# An antibody against a putative Xre family protein from Gordonia

The antibody covered the target's amino-terminal tip, the helical surfaces that follow it, and an acidic stretch further along the chain. The target was a putative Xre family DNA binding protein from Gordonia, possibly just one domain of it. All structures and binding effects described here were computed, not measured.

Target sequence: MIDYDTREAAFRAEMTADERAESDARTKNIELQGHLAQVTYDARTRAGLTLADLAERIGEPVDFVEDIEDSGVTPTIELLDRIARACGERLTFTFTAA

Starting antibody Fv: VH: EVKLEESGGGLVQPGGSMKLSCVASGFTSINYLLNWVRQSPEKGLEWVAEIGKYGPDFVTYYAESVKGRFTISSDKSKRSVYLQMNNLRAEDTGIYFCSLGTKGGDYWGQGTLVTVSS VL: QAVVTQESALTTSPGETVTLTCRSSTGAVGEGTSMNWVQEKPDHLFTGLIGGNSKRLPGVPARFSGSLIGDKAALTITGAQTDDEAIYFCALSSKKSVVFGGGTKLTVL

Structure prediction before any mutation:
Amino acid sequence: MIDYDTREAAFRAEMTADERAESDARTKNIELQGHLAQVTYDARTRAGLTLADLAERIGEPVDFVEDIEDSGVTPTIELLDRIARACGERLTFTFTAA
Amino acid sequence: EVKLEESGGGLVQPGGSMKLSCVASGFTSINYLLNWVRQSPEKGLEWVAEIGKYGPDFVTYYAESVKGRFTISSDKSKRSVYLQMNNLRAEDTGIYFCSLGTKGGDYWGQGTLVTVSS
Amino acid sequence: QAVVTQESALTTSPGETVTLTCRSSTGAVGEGTSMNWVQEKPDHLFTGLIGGNSKRLPGVPARFSGSLIGDKAALTITGAQTDDEAIYFCALSSKKSVVFGGGTKLTVL
């Protein structure tokens, strides 16, 4: 109902320049981590796998897979490729103009 | 596909407590804005509480009518947001909805009915 | 606290342009505040339409637009459709609060 970007801007407008710089440093790459988390979740659920099922297939602990899907870590390209294959899919990516 | 589901509503006596849940399936974004909104015939739509996550920062706000009685919280591992309601009053009766805002979408649940009556 | 006022009901026809208005008792929408628009269909089917006065939310059809006109916020539907028949709420968001209007029942005949 309320636009996220508008509300975030209002919250950030209350910050000092130093507080904003610290927040930005902590959130660097947050959008990429969120995107990779969503891609992983979507692939796993399309394949009908539980977190434990995916963890077993890629040879990682369940907590690690959970961290990927919660944006707690940035997976490597190699790991994303293993996730895609475990879900019966293929990793592809492109760069697009900003 | 993102889906929201509220639960935990029901009948409760004045002065009682109740905890509502909003579960987000298909949603993994770590940046979000969630609002609890209630609807009643007497008051129409009424904003209740908000939780915003902006990177590492959490912010909560409450309507004056519920401040000190209601608490909004989240549980990352369950992809859930909660509304703890204490010292309930007749005027708290209504259908409670969660509304989720992200950079990529705006989502609403189906509502859960809360009835506060003797 | 602000009181947000909307028309109780409006009637339009398919293909017509209709404008719904929303006004705050605290005056024009200013810095640190914004007007938002939400659609309700039966049974309690809510859809966010406009945030930040004029930003169309993701997935909202282009026929919906939001604006500020004088001391009011406006939701304009350009080329109304029969399934646009609904109740439309505006909500004034400010730093620490949100206040809804009473809603406008739009009939499309």
């Amino acid at each position: 109902m309320i636009d996220y970007d508008t509300r975030e801007a209002a919250f950030r407008a209350e910050m000092t320049a130093d507080e904003r710089a610290e927040s930005d440093a902590r959130t660097k790459n947050i959008e990429l981590q969120g995107h990779l988390a969503q891609v992983t979740y979507d692939a796993r659920t399309r394949a009908g796998l539980t977190l434990a099922d995916l963890a077993e297939r890629i040879g990682e602990p369940v907590d690690f897979v959970e961290d990927i899907e919660d944006s707690g870590v940035t997976p490597t390209i190699e790991l994303l490729d293993r996730i895609a294959r475990a879900c019966g899919e293929r990793l592809t990516f492109t760069f697009t103009a900003a | 596909e993102v889906k929201l589901e509220e639960s935990g509503g029901g009948l409760v006596q004045p002065g009682g407590s109740m905890k509502l849940s909003c579960v987000a399936s298909g949603f993994t974004s770590i940046n979000y804005l969630l609002n609890w909104v209630r609807q009643s015939p007497e008051k129409g739509l009424e904003w209740v509480a908000e939780i915003g996550k902006y990177g590492p920062d959490f912010v909560t706000y409450y309507a004056e009518s519920v401040k000190g009685r209601f608490t909004i919280s989240s549980d990352k591992s369950k992809r859930s947001v909660y509304l703890q309601m204490n010292n309930l009053r007749a005027e708290d009766t209504g259908i409670y909805f969660c509304s989720l805002g992200t950079k990529g979408g705006d989502y609403w649940g189906q509502g859960t009915l809360v009835t506060v009556s003797s | 606290q602000a009181v947000v006022t909307q028309e109780s009901a409006l009637t339009t026809s398919p293909g017509e342009t209709v404008t719904l208005t929303c006004r705050s008792s605290t005056g024009a929408v200013g810095e640190g505040t914004s007007m938002n628009w939400v659609q309700e269909k039966p049974d309690h089917l809510f859809t966010g339409l406009i945030g930040g006065n004029s930003k169309r939310l993701p997935g909202v059809p282009a026929r919906f637009s939001g604006s500020l006109i004088g001391d009011k916020a406006a939701l304009t539907i350009t080329g109304a459709q029969t399934d646009d028949e609904a109740i439309y709420f505006c909500a004034l968001s400010s730093k620490k609060s949100v206040v809804f209007g009473g809603g406008t029942k739009l009939t499309v005949l």

Numbering runs sequentially along each chain. Antibody residues carry HC (heavy chain) or LC (light chain), and unprefixed residues belong to the target. Each variant was compared with its parent, the best design up to that point.

## The CDR-H1 and light-chain loops

In silico, changing HC Ser29 to Pro and HC Tyr32 to Asp lowered affinity. These CDR-H1 residues had only grazed Gln38 and Tyr4, respectively. The variant had no reliable pose, so contacts could not explain the loss.

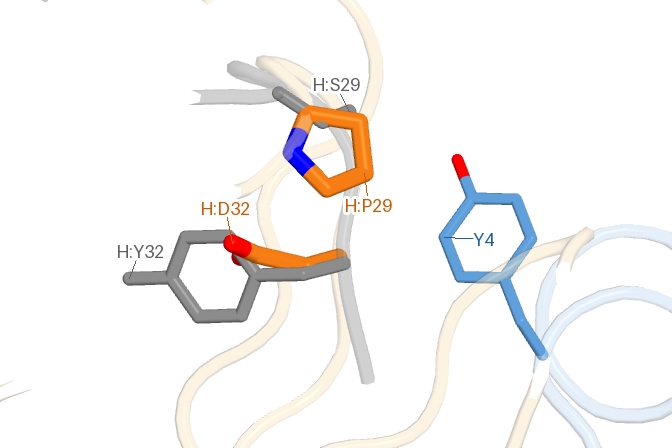
HC Ser29 to Pro and HC Tyr32 to Asp with Tyr4, showing old side chains in gray, new ones in orange and target residues in blue. The close-ups each come from a single predicted structure, whose polar contacts are dashed; the text goes by what most predictions agree on, which may be fewer bonds.

Upon changing LC Ser93 to Tyr in CDR-L3, the modelled complex formed less readily. The serine had lightly touched Ile2 and Arg7. A large ring may not have fitted there, although no trustworthy pose emerged to confirm this.

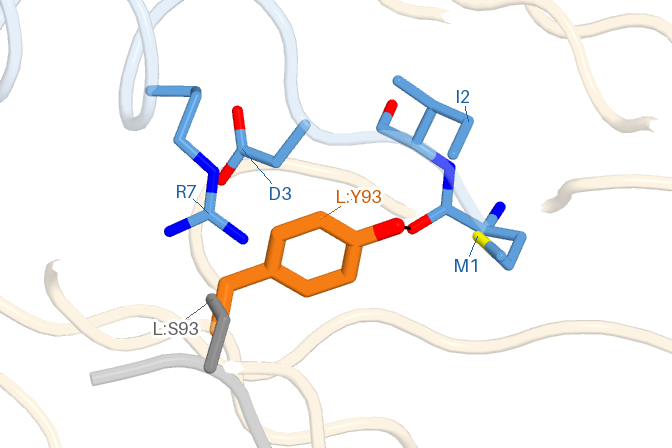
LC Ser93 to Tyr with Met1, Ile2, Asp3 and Arg7.

The next variant combined HC Phe27 to Asp, HC Asn31 to Arg and LC Gly32 to Phe, and the predicted verdict was stabilizing. HC Arg31 still lay against Tyr4 and added a salt bridge to Glu31. In CDR-L1, where glycine had made no lasting contact, LC Phe32 covered Ala9, Ala10 and Ala13, a patch suited to a nonpolar ring. HC Asp27 merely brushed Gln38. No change could be credited alone, and all three entered the parent.

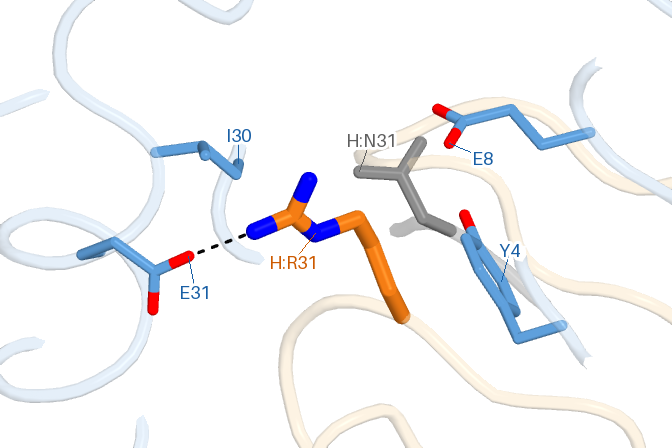
HC Asn31 to Arg with Tyr4, Glu8, Ile30 and Glu31.

## Around the target's amino terminus

In silico, HC Ser29 to Leu, HC Leu33 to Phe and LC Thr33 to Ser together left affinity about the same. In CDR-H1, HC Leu33 had rested on Ile2, Tyr4 and Arg7, and the ring traded Ile2 for Glu8. The other two positions made little or no contact before or after. The parent was kept.

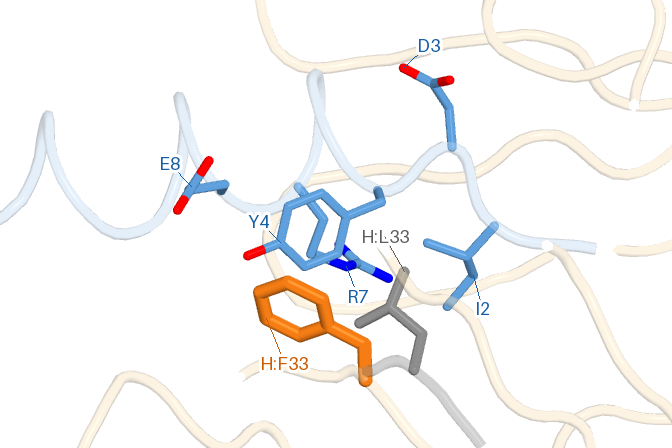
HC Leu33 to Phe with Ile2, Asp3, Tyr4, Arg7 and Glu8.

With HC Leu33 to Phe and HC Asp57 to Met, the complex was predicted to form less readily. The ring left Ile2 and reached Glu8 and Phe11. In CDR-H2, methionine gave up the aspartate's salt bridge to Arg26 and only skimmed Glu19. HC Arg31 also switched from Glu31 to Glu8.

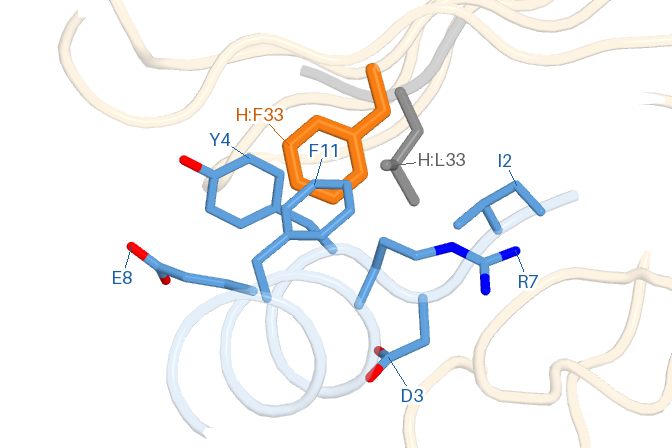
HC Leu33 to Phe with Ile2, Tyr4, Arg7, Glu8 and Phe11.

The computed verdict on HC Gly101 to Ser with LC Lys96 to Thr was stabilizing. The CDR-H3 glycine had made no steady contact, whereas serine hydrogen-bonded to the backbone of Met1 and Ile2. LC position 96 grazed Arg7 either way. A small hydroxyl anchoring exposed backbone was a plausible explanation, but it was not tested alone. Both changes were carried forward.

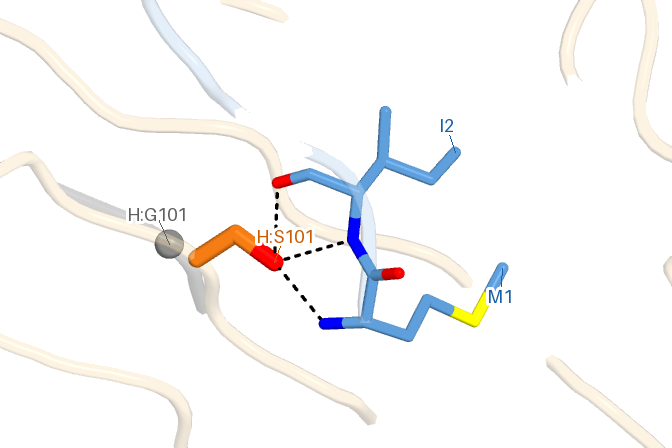
HC Gly101 to Ser with Met1 and Ile2.

In silico, HC Glu50 to Trp, HC Asp106 to Phe and LC Gly52 to Asp sharply lowered affinity. HC Glu50 had formed a salt bridge with Arg7, HC Asp106 had hydrogen-bonded to the Met1 backbone, and LC Gly52 had lain near Asp3. Replacing two polar partners with rings and putting an acid beside an acid could each have hurt, but no dependable pose was found.

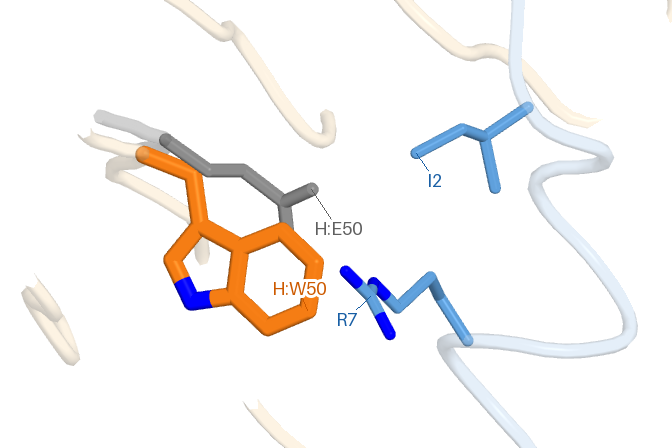
HC Glu50 to Trp with Ile2 and Arg7, the variant laid onto the earlier design's pose.

Upon changing HC Leu33 to Phe alone, the modelled complex formed less readily. The ring kept the leucine's partners and added Glu8, but HC Arg31 again left Glu31 and HC Ser29 lost Gly34 and Ser71. The extra bulk probably disturbed CDR-H1, a cost that accompanying changes may have masked in the earlier neutral variant.

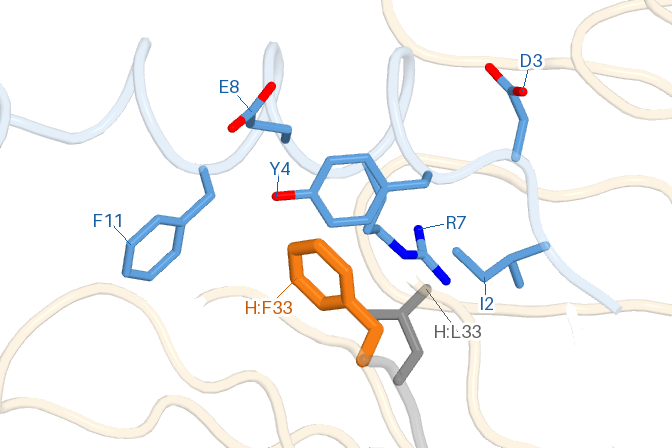
HC Leu33 to Phe with Ile2, Tyr4, Arg7, Glu8 and Phe11.

## The Arg7 side of the site

For HC Glu50 to Asp in CDR-H2, the predicted verdict was strongly destabilizing. Aspartate kept the salt bridge to Arg7 and touched Ile2, but no longer packed against the arginine. Being one carbon shorter, it may have strained the pairing, though the contacts hardly explained so large a loss.

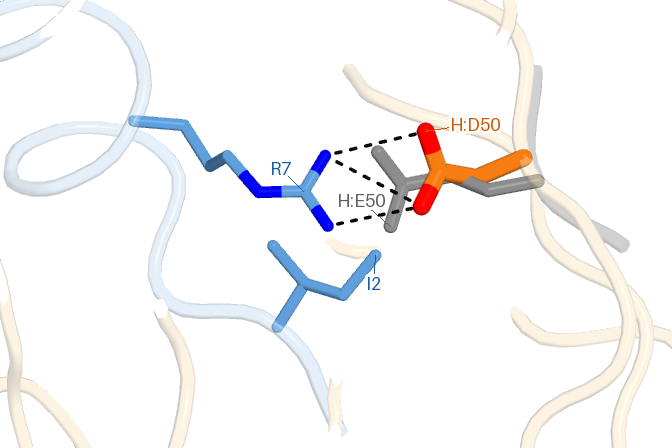
HC Glu50 to Asp with Ile2 and Arg7.

In silico, LC Lys95 to Ala raised affinity, and it joined the parent. This CDR-L3 position lost its salt bridge to Glu14 but kept its backbone hydrogen bond to Arg7, while HC Asp106 gained packing on Met1. The contacts did not clearly explain the gain. Perhaps the bridge had not repaid the cost of immobilizing a flexible lysine.

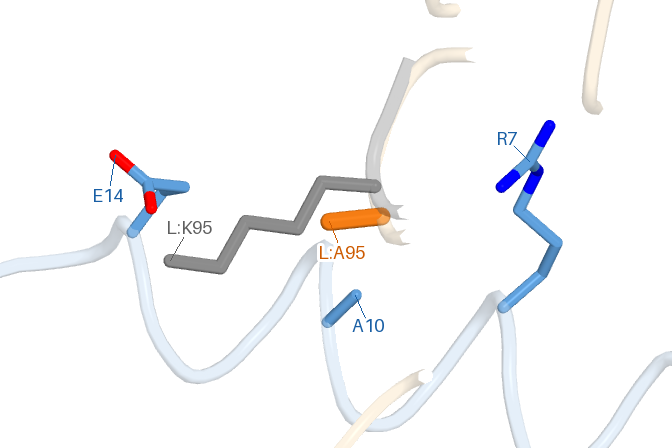
LC Lys95 to Ala with Arg7, Ala10 and Glu14.

## CDR-H1 and CDR-H2 along the helices

With HC Thr28 to Phe, HC Gly55 to Phe and LC Thr33 to Ser, the complex was predicted to form less readily. The CDR-H2 glycine had barely reached Ile30 and Asp70, while its replacement spread over Arg26, Thr27, Ile30, Ser71 and Gly72. The other new residues made only glancing contacts. HC Ser29 lost its bonds to Gly34 and Ser71, suggesting that the added bulk displaced CDR-H1.

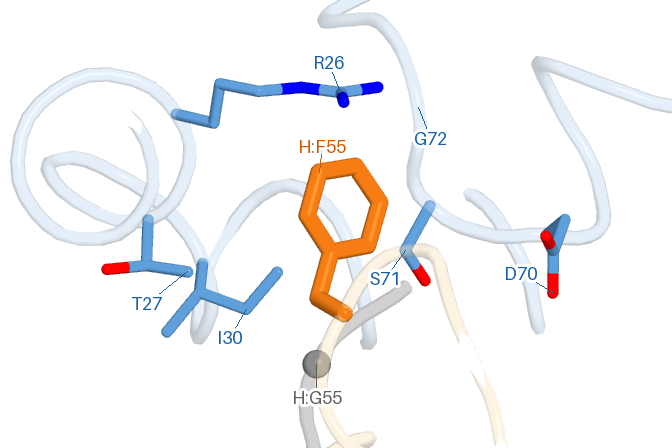
HC Gly55 to Phe with Arg26, Thr27, Ile30, Asp70, Ser71 and Gly72.

A variant combining HC Leu33 to Phe, HC Asp57 to Met and LC Val98 to Asp was computed to be strongly destabilizing. The ring added Glu8, and methionine exchanged Phe11 and Arg26 for Met15. LC Val98 had packed against Met1 and Ile2, whereas aspartate kept Ile2 and hydrogen-bonded to the Met1 backbone. Burying a charge among these greasy side chains may have been costly.

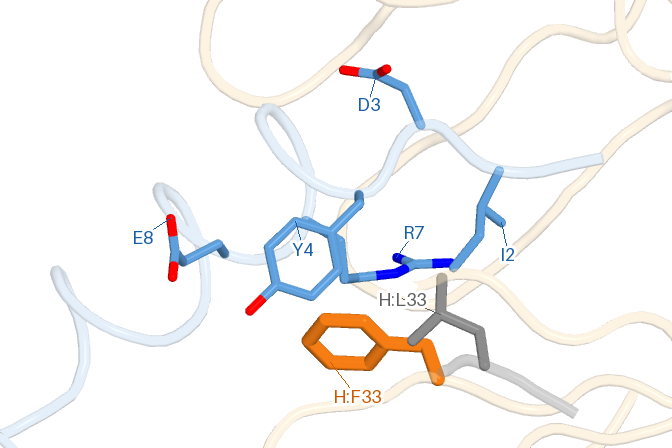
HC Leu33 to Phe with Ile2, Asp3, Tyr4, Arg7 and Glu8.

In silico, HC Ser29 to Met, HC Arg31 to Lys and HC Tyr54 to Phe greatly lowered affinity. The lysine retained Tyr4 and Glu31, and the phenylalanine retained Tyr4, Arg7, Glu8 and Phe11. Methionine, however, kept none of the serine's contacts with Gly34 and Ser71. That was the most visible loss, although the blame could not be apportioned.

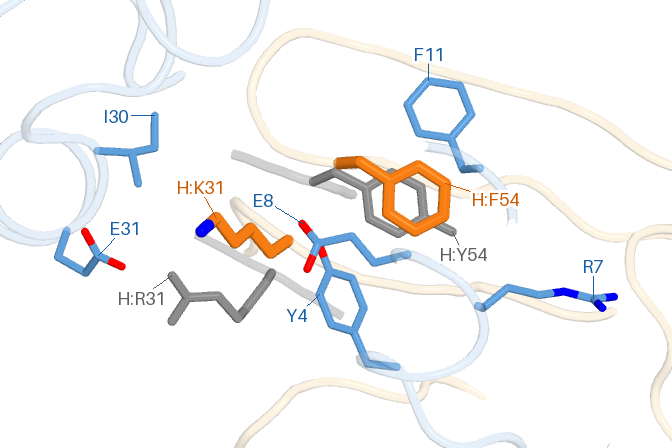
HC Tyr54 to Phe and HC Arg31 to Lys with Tyr4, Arg7, Glu8, Phe11, Ile30 and Glu31.

Upon changing HC Gly55 to Phe alone, the modelled complex formed less readily. The new residue lay against Arg26, Thr27 and Gly72 and made a backbone hydrogen bond to Ser23. Meanwhile HC Arg31 lost Glu31, and HC Glu50 lost its packing on Arg7. As before, the ring seemed to gain contacts at other residues' expense.

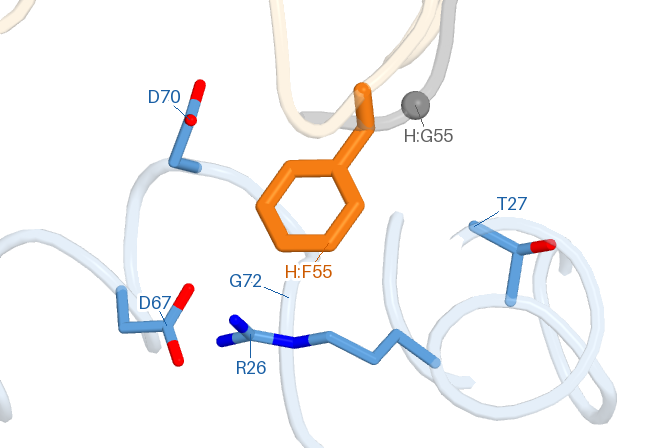
HC Gly55 to Phe with Arg26, Thr27, Asp67, Asp70 and Gly72, the old binder laid onto the new pose.

The predicted verdict on HC Ser29 to Phe with HC Tyr54 to Phe was destabilizing. HC position 54 again kept its partners, while HC position 29 lost Gly34 and Ser71. Serine may have suited the close approach to Gly34, but a role for the missing tyrosine hydroxyl could not be excluded.

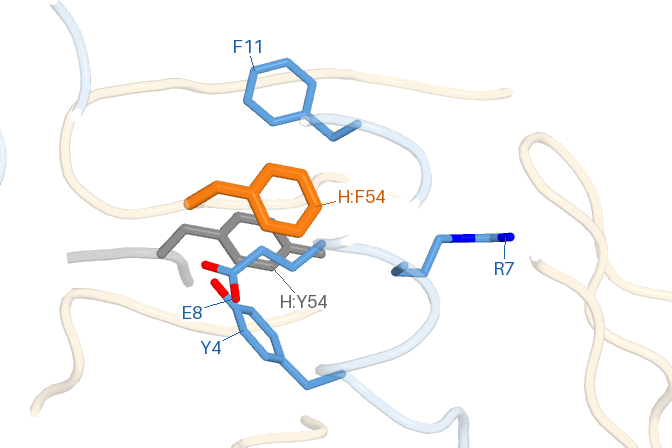
HC Tyr54 to Phe with Tyr4, Arg7, Glu8 and Phe11.

In silico, HC Asp57 to Met alone raised affinity, and it was carried forward. Methionine surrendered the Arg26 salt bridge, kept Phe11 and added Met15 and Ser23. A flexible, nonpolar chain probably suited this partly greasy patch. Both earlier variants containing it had also carried HC Phe33, and in neither had it packed on Phe11.

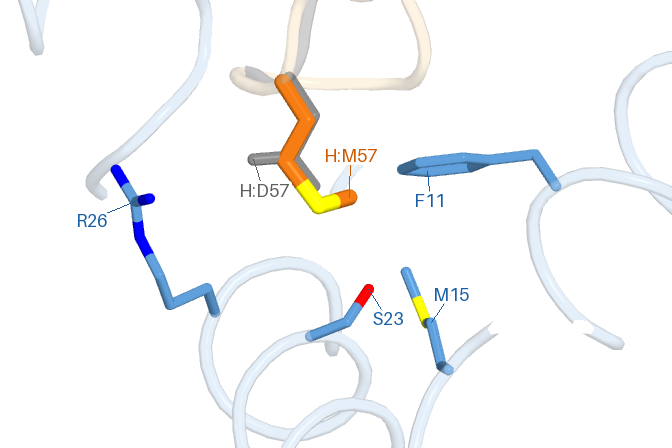
HC Asp57 to Met with Phe11, Met15, Ser23 and Arg26.

With HC Thr28 to Phe and HC Leu33 to Phe, the complex was predicted to form far less readily. HC position 28 went from brushing Gln38 to brushing Ser71, and HC Phe33 added Glu8 and Phe11. HC Ser29 lost Gly34, Gln38 and Ser71, again suggesting a crowded CDR-H1.

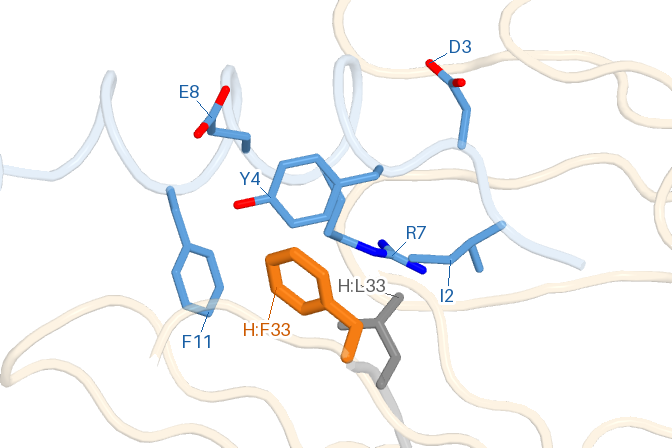
HC Leu33 to Phe with Ile2, Tyr4, Arg7, Glu8 and Phe11.

## The interface as a whole

The best design carried HC Asp27, Arg31, Met57 and Ser101 with LC Phe32, Ala95 and Thr96. It was predicted to bind far better than the starting antibody, with a confidently modelled interface.

Final sequence: VH: EVKLEESGGGLVQPGGSMKLSCVASGDTSIRYLLNWVRQSPEKGLEWVAEIGKYGPMFVTYYAESVKGRFTISSDKSKRSVYLQMNNLRAEDTGIYFCSLSTKGGDYWGQGTLVTVSS VL: QAVVTQESALTTSPGETVTLTCRSSTGAVGEFTSMNWVQEKPDHLFTGLIGGNSKRLPGVPARFSGSLIGDKAALTITGAQTDDEAIYFCALSSATSVVFGGGTKLTVL

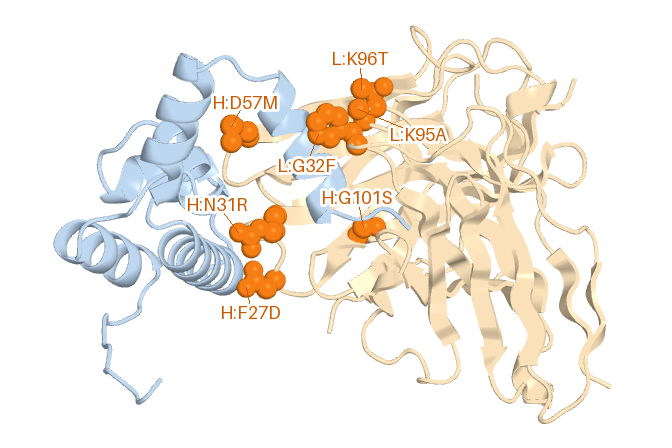
The final complex, with the target pale blue, the binder pale orange and side chains differing from the start as orange spheres.

The predictions favored enclosing Met1 and Ile2 with nonpolar side chains, including HC Leu33 and LC Val98, while HC Ser101 and HC Asp106 bonded to the terminal backbone. Arg7 was best served by the full reach of glutamate at HC position 50. The favored design also paired HC Arg31 with Glu31, laid HC Tyr54 across Tyr4 and Phe11, and covered the alanine patch with LC Phe32, though these were not tested singly. Two salt bridges proved dispensable: the models preferred methionine at HC position 57, against Phe11 and Met15, and alanine at LC position 95.

The predictions argued against aromatic bulk at HC positions 33 and 55 or LC position 93, and against shortening HC Glu50. With less certainty, they discouraged replacing HC Ser29 or burying an acid at LC position 98. Added contacts tended to be favored only when the existing hold on the target survived.